Engineer: The target is cytochrome c oxidase assembly factor 6 homolog, from Rhabditomorpha.

Target sequence: MSQPEPSLKSERRKCYEARDKYVDCIDKFLAQGKNEQEAEKACRAERKEFNGDCPTSWVNHFIRKYQFERYKKTLAEQGVNIADKNALSE

Starting minibinder: MEKELIEFLKKIEIAIEEAEKLLEEMWDERDKKGSKKDSDIKKAILKEFKYLEEQSDIYWKKLMKEIKKRN

In silico complex, binder last:
């Protein structure tokens, strides 16, 4: 029985690093005032690497997670908190 | 109403977290040598993963629809 090749932690690491590079790229352009379409276009290379380094189901999952986390942040900025606090009352 | 939105958000978050745990299991299953039992287990995990993604999409759509009503 042959030793399985190490399923190198690098395979998971490559996928997760490509994920992080993609979302960091999107975050940077959104912070500069770009809209989502402009940020996606600016980050096409990062998205391509993410698609190539991760299985498709993982990519879809991580994008859902990222979009959800962003939305929670937007709600918090509008004073809608997931915890029991109302918006920072004014 | 704000409690209702929070409940939707929590359900989405739980579905995402559980899907991520299954994703980690699928990484582990990909690393194992294949067998027919392993293939059935991988199919079951993938089916559950897909179900959780569909559930998050459903609650996400309900959430966005509710937000639109309030704005």
């Amino acid at each position: 029985m042959s030793q399985p090749e190490p399923s190198l932690k690098s395979e998971r690491r490559k996928c997760y690093e490509a994920r992080d590079k993609y979302v960091d790229c999107i975050d940077k352009f959104l912070a500069q005032g770009k809209n989502e379409q402009e940020a996606e276009k600016a980050c096409r290379a990062e998205r391509k690497e993410f698609n190539g380094d991760c299985p498709t189901s993982w990519v879809n999952h991580f994008i859902r997670k990222y979009q959800f986390e962003r939305y929670k942040k937007t709600l918090a900025e509008q004073g809608v908190n997931i915890a029991d606090k109302n918006a920072l009352s004014e | 109403m704000e409690k209702e939105l929070i409940e939707f958000l929590k359900k989405i978050e739980i579905a995402i977290e559980e899907a991520e745990k299954l994703l980690e299991e699928m990484w582990d299953e990909r690393d194992k040598k294949g067998s027919k039992k392993d293939s059935d287990i991988k199919k079951a995990i993938l089916k559950e993963f897909k179900y959780l993604e569909e559930q998050s999409d459903i609650y996400w759509k309900k959430l966005m629809k509710e937000i639109k009503k309030r704005n």

Analyst: Every structure and binding effect here is predicted; none is measured.

Engineer: Would a binder with L9K, L23R and S56D be a stronger or a weaker candidate?

Analyst: Far weaker, it seems, with no reliable placement predicted. On binder helix 1, L9 rests against target Y71, L75 and I82, and L23 against target W58, H61 and F62. Charges probably suit these largely hydrophobic patches poorly. S56, on helix 2, only grazes target R64.

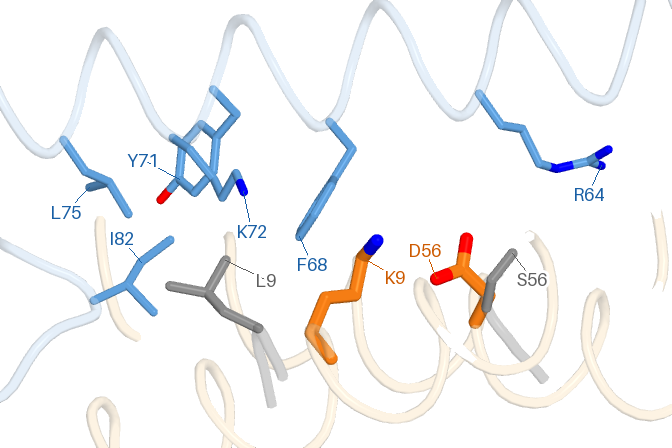
L9K and S56D laid onto the earlier pose near target R64, Y71, L75 and I82, with old side chains gray, new ones orange and target residues blue. Only one of the repeated predictions is pictured each time, with dashes for its possible hydrogen bonds; some don't hold up in repeat predictions, and the text doesn't count them.

Engineer: Do I12R, E20R and E53D improve binding, or are they a liability?

Analyst: A large predicted liability, leaving the pose uncertain. Originally, binder I12 touches target F68, while E20 and E53 form salt bridges with target K65 and R64. Arginine at 20 could turn attraction into repulsion, though no substitution is isolated.

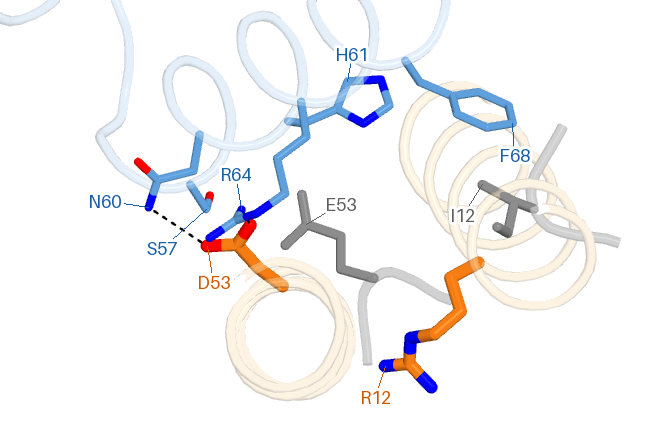
E53D and I12R near target H61, R64 and F68.

Engineer: How does I12R with L23Q and W27H stack up against the starting design?

Analyst: Far behind in predicted binding, again without a dependable pose. Binder W27 spans target E11, R12, C15, P55 and W58 and hydrogen-bonds to Y16. Histidine is smaller, and the other substitutions put polar groups where hydrophobic ones meet target rings, so lost burial is a likely cause.

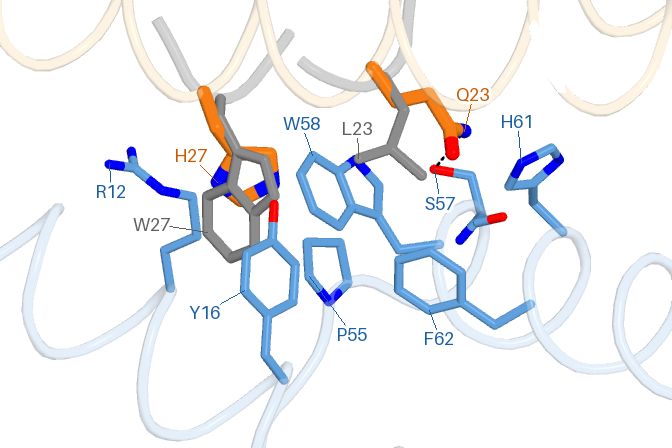
W27H and L23Q near target R12, Y16, W58 and F62.

Engineer: Would I regret ordering L9I, R30K and I67A?

Analyst: Not really; predicted binding is about unchanged. Binder I9 keeps target I82 and trades Y71 and L75 for F68 and K72. K30 gains target L8, and A67 skims Y71 as isoleucine does. Binder M26 loses target W58, among other losses, so the changes may cancel. The start remains the current lead.

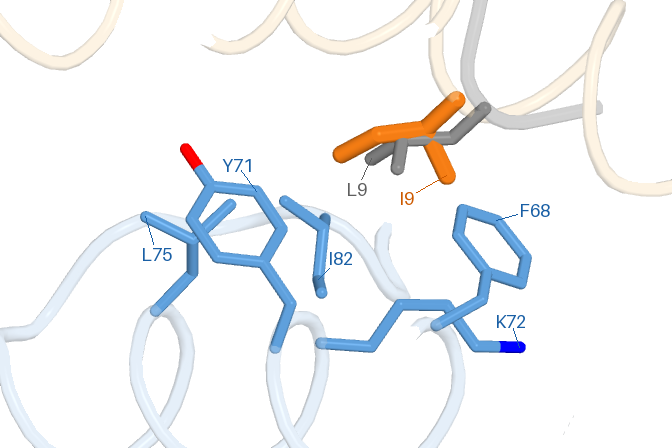
L9I near target F68, Y71, K72 and I82.

Engineer: Is the E2L, E13L, D57Y variant stronger or weaker?

Analyst: Weaker, the prediction suggests. Binder L13 still touches target F68 but cannot form a salt bridge with K72, and Y57 gives up the one with target R64. Position 2 makes no lasting contact. The pose shifts, and binder L9 loses target Y71 and L75. Neither replacement can hydrogen-bond as the old acid does, which may matter.

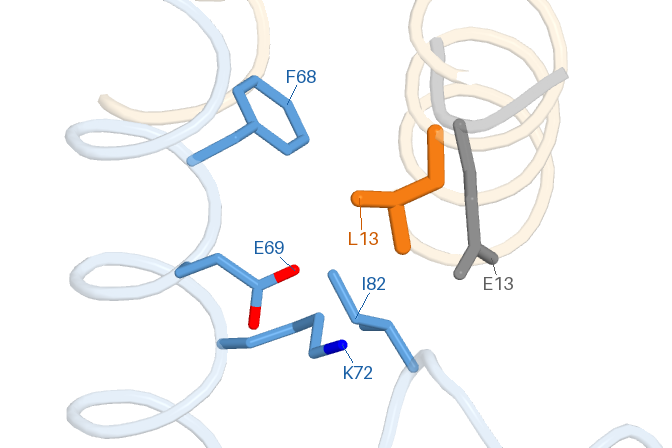
E13L near target F68 and K72.

Engineer: Do I16T, E20M and D28A help binding or hurt it?

Analyst: They are predicted to hurt badly, and no clear pose emerges. Binder I16 lies against target K65 and F68, and threonine offers less hydrophobic surface. The other substitutions remove the acids paired with target K65 and R12. Any of these could contribute.

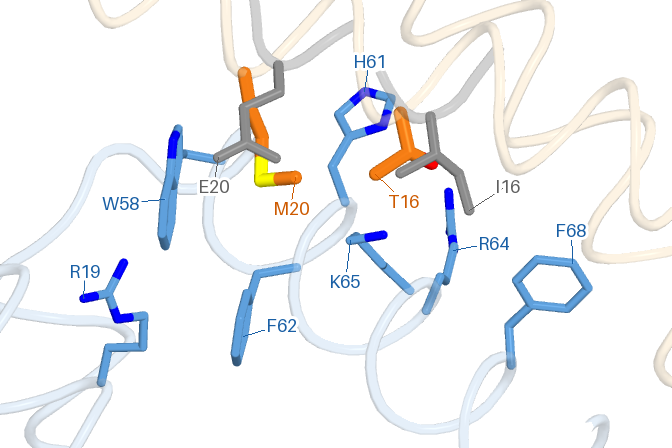
E20M and I16T near target H61, K65 and F68.

Engineer: Where do K11R, E13Q and L23I stand against the current lead?

Analyst: Ahead in predicted binding, so this becomes the current lead. Binder Q13 keeps target F68 and replaces the K72 salt bridge with a hydrogen bond, suggesting that a neutral polar partner suffices. I23 keeps target W58, H61 and F62, and position 11 stays off the interface. Such similar contacts don't explain the gain.

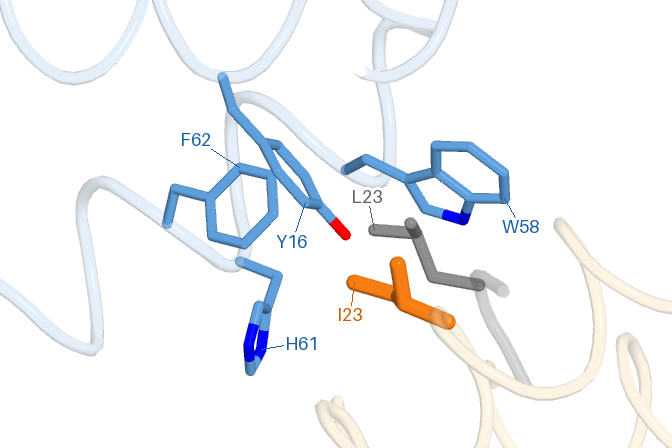
L23I near target W58, H61 and F62.

Engineer: Would I regret E20D, E53F and W60P?

Analyst: Probably; predicted binding gets much worse. Binder D20 preserves the bonds to target H61 and K65, but F53 loses the R64 salt bridge. On helix 2, P60 loses tryptophan's contact with target F68 and Y71. Proline also disrupts helices, making it my main suspect.

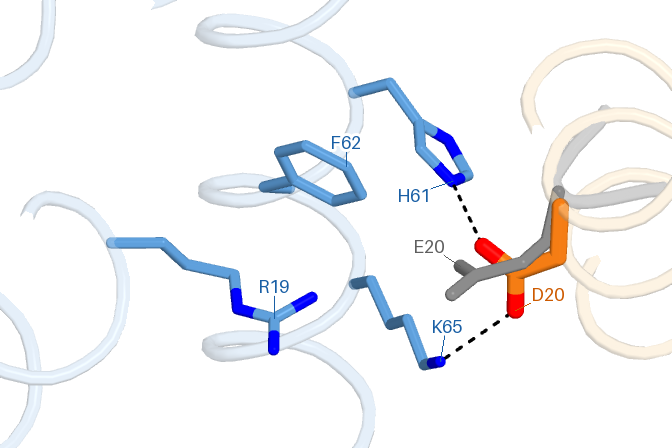
E20D near target H61 and K65.

Engineer: Would K10H, R30Q and L63E make a stronger or a weaker candidate?

Analyst: Much weaker, it appears. Binder H10 loses target A87, and Q30 keeps target L8 but drops the E11 salt bridge. E63 abandons target Y71, plausibly because a carboxylate is a poor substitute for leucine against an aromatic ring.

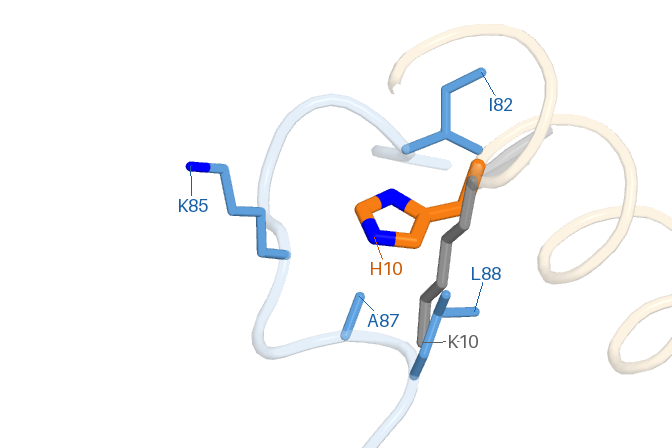
K10H near target I82, K85 and A87.

Engineer: Are D31A, L46Q and E53L an improvement or a liability?

Analyst: A predicted improvement, and all carry forward into the current lead. Binder L53 exchanges the salt bridge with target R64 for contact with S57 and H61. Binder I16 and A19 also gain H61, so tighter packing around that ring may explain the result. A31 only brushes target L8 and Q46 makes no stable contact, but neither can be ruled out.

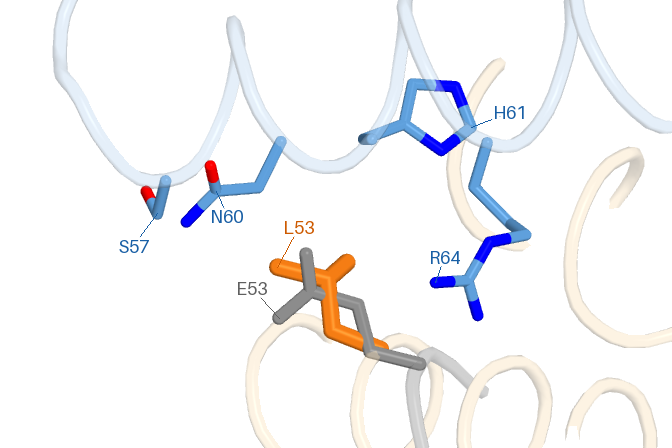
E53L near target S57, H61 and R64.

Engineer: How do E20D, R30M and D57N compare with the current lead?

Analyst: They come out ahead in the prediction and are adopted. Binder M30 settles against target L8, a hydrophobic match where arginine now makes only glancing contact. N57 hydrogen-bonds to target R64 in place of a salt bridge, and D20 keeps target H61 and K65. Binder L53 adds target N60. The credit can't be divided, but E20D alone seems unlikely to explain its earlier variant's decline.

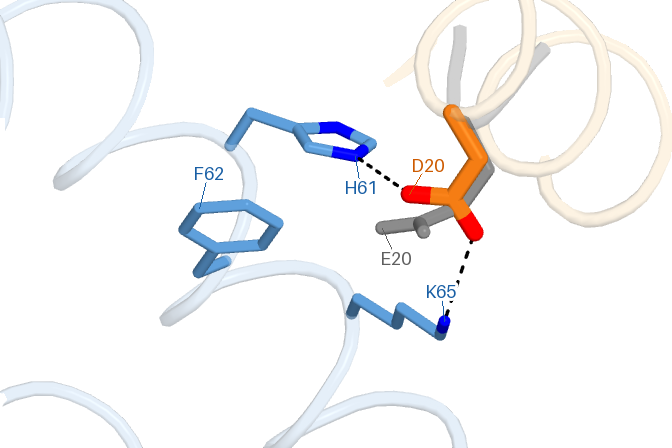
E20D beside target H61, F62 and K65.

Engineer: Are K10M, I12F and F49T something I'd regret ordering?

Analyst: Probably; predicted binding falls sharply. Binder M10 and F12 keep their target partners, L88 and F68. On helix 2, F49 covers target S57, W58 and H61, whereas the smaller threonine reaches only W58. That lost coverage is the visible suspect, although extra bulk at 12 could also matter.

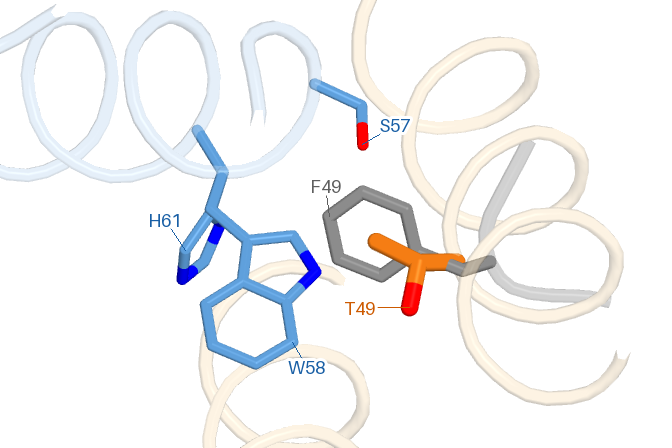
F49T near target S57, W58 and H61.

Engineer: Stronger or weaker with L9F, Q13A and I16L?

Analyst: Neither; predicted binding seems equivalent, so the current lead stays. Binder F9 adds target K72 and L16 adds R64, while A13 loses target L88 and the K72 hydrogen bond. Extra packing may offset the loss, or that bond may be dispensable.

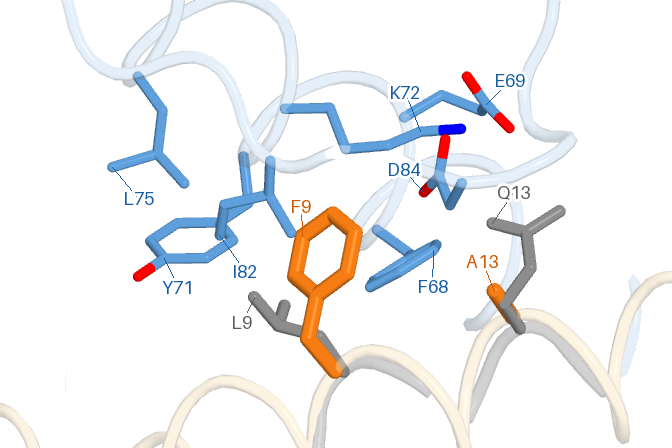
L9F and Q13A near target F68, Y71, K72 and I82.

Engineer: Does L9F with I23L and I67V improve binding, or is it a liability?

Analyst: It's a predicted liability. Binder F9 gains target K72 and A83 but loses I82, and the shorter V67 hardly reaches target Y71. Both L23 and binder I16 lose target H61. Looser packing there may contribute, although leucine at 23 does reach H61 in the starting design.

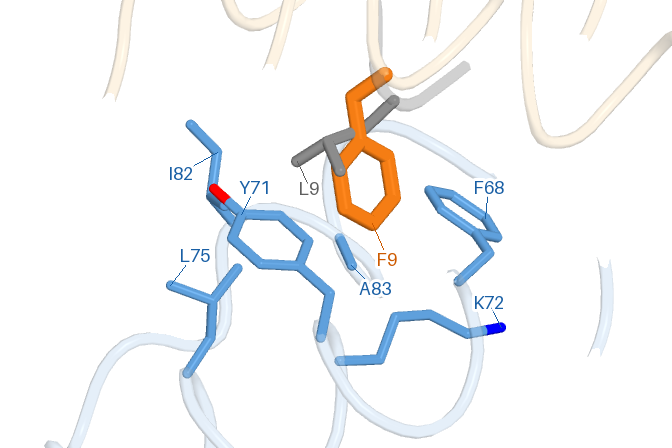
L9F near target Y71, K72, I82 and A83.

Engineer: How does the E24D, F49W, L53E variant stack up?

Analyst: Roughly level in predicted binding, so it isn't adopted. Binder D24 keeps the salt bridge with target R12 but loses the Y16 hydrogen bond. E53 gives up most of leucine's packing, while W49 retains phenylalanine's contacts and hydrogen-bonds to target S57. Binder D28 also gains a salt bridge with target R12, so compensation is plausible.

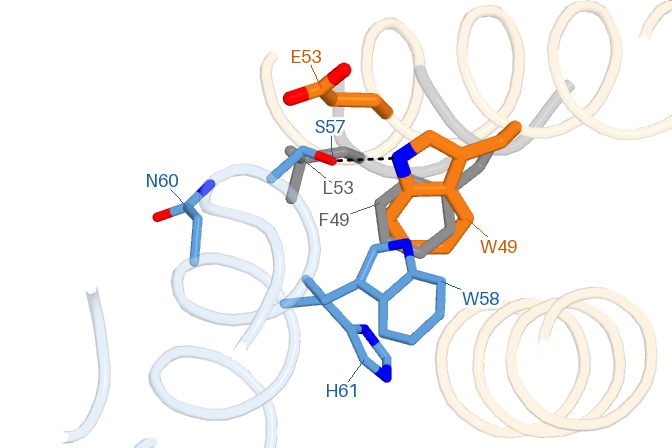
F49W and L53E near target S57, W58 and H61.

Engineer: Would I regret ordering D20N, E24D and M26F?

Analyst: Probably; predicted binding gets worse. Binder N20 still hydrogen-bonds to target H61 but lacks the charge for a K65 salt bridge. D24 again loses target Y16, and F26 keeps target W58. Since E24D also appears in a level variant, I suspect the lost charge at 20, without proof.

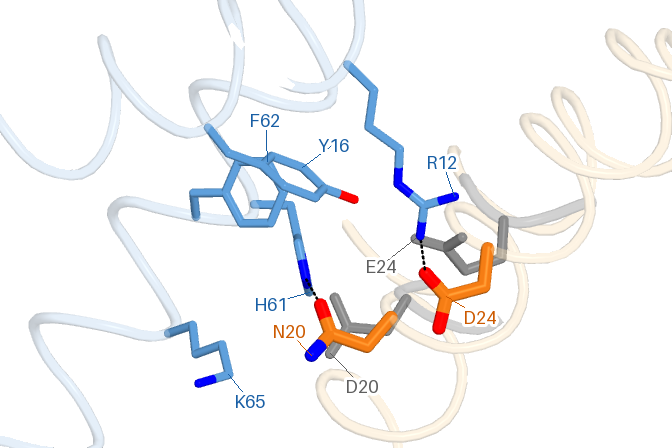
D20N and E24D near target R12, Y16, H61 and K65.

Engineer: Would K10T, A19G and R70N strengthen or weaken the candidate?

Analyst: Neither, by the prediction, and the current lead holds. Binder T10 keeps target L88, G19 has less contact with target H61 than alanine does, and position 70 has no persistent partner. These positions seem fairly tolerant.

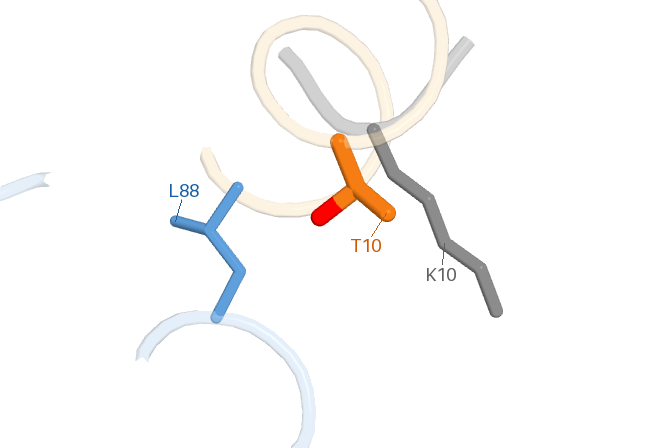
K10T beside target L88.

Engineer: Do I6N, W60H and I67L improve binding or set it back?

Analyst: They are a large predicted setback. Binder W60 spreads across target R64, Q67, F68 and Y71, while histidine retains only Y71. L67 moves from target Y71 to L75, and position 6 makes no lasting contact. Losing the broad tryptophan ring is the likeliest explanation.

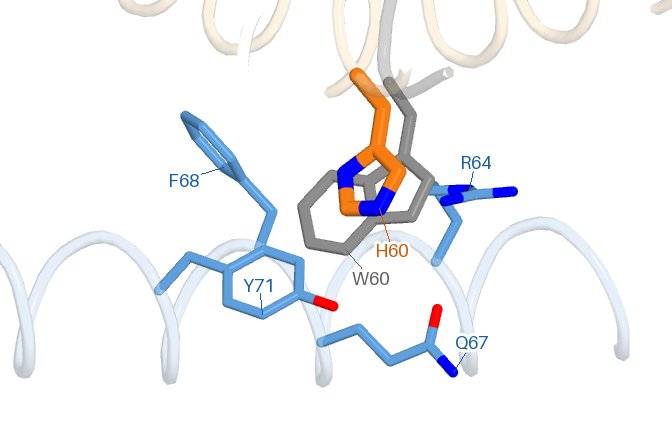
W60H near target R64, Q67, F68 and Y71.

Engineer: Which design is best overall?

Analyst: The one carrying K11R, E13Q, E20D, L23I, R30M, D31A, L46Q, E53L and D57N. Its predicted binding is far better than the start's, and its modelled interface is confident.

Final sequence: MEKELIEFLKRIQIAIEEADKLIEEMWDEMAKKGSKKDSDIKKAIQKEFKYLLEQSNIYWKKLMKEIKKRN

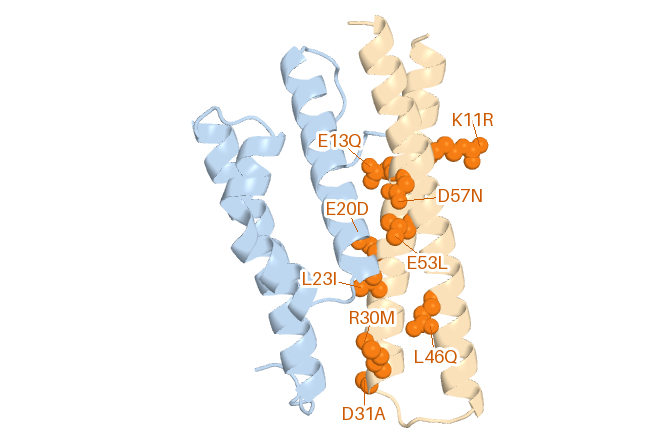
The final complex, with the target pale blue, the binder pale orange and side chains that differ from the start as orange spheres.

Engineer: What does this target want from a binder?

Analyst: The predictions favor hydrophobic coverage of its aromatic residues. That means binder L9, I12, I16, W60 and L63 around target F68 and Y71, and binder I23, W27, F49 and L53 around target W58 and H61, with M30 against target L8. Large aromatics look preferable at binder positions 27, 49 and 60.

Among polar contacts, they favor an acid at binder position 20 for target K65 and another at 24 for target R12. Neutral amides at binder positions 13 and 57 appear sufficient for target K72 and R64.

They argue against charges at binder positions 9, 12, 23 and 63, smaller replacements for the large aromatics, loss of the acid at 20, and proline inside helix 2. Because every variant combines substitutions, each of these preferences is an inference.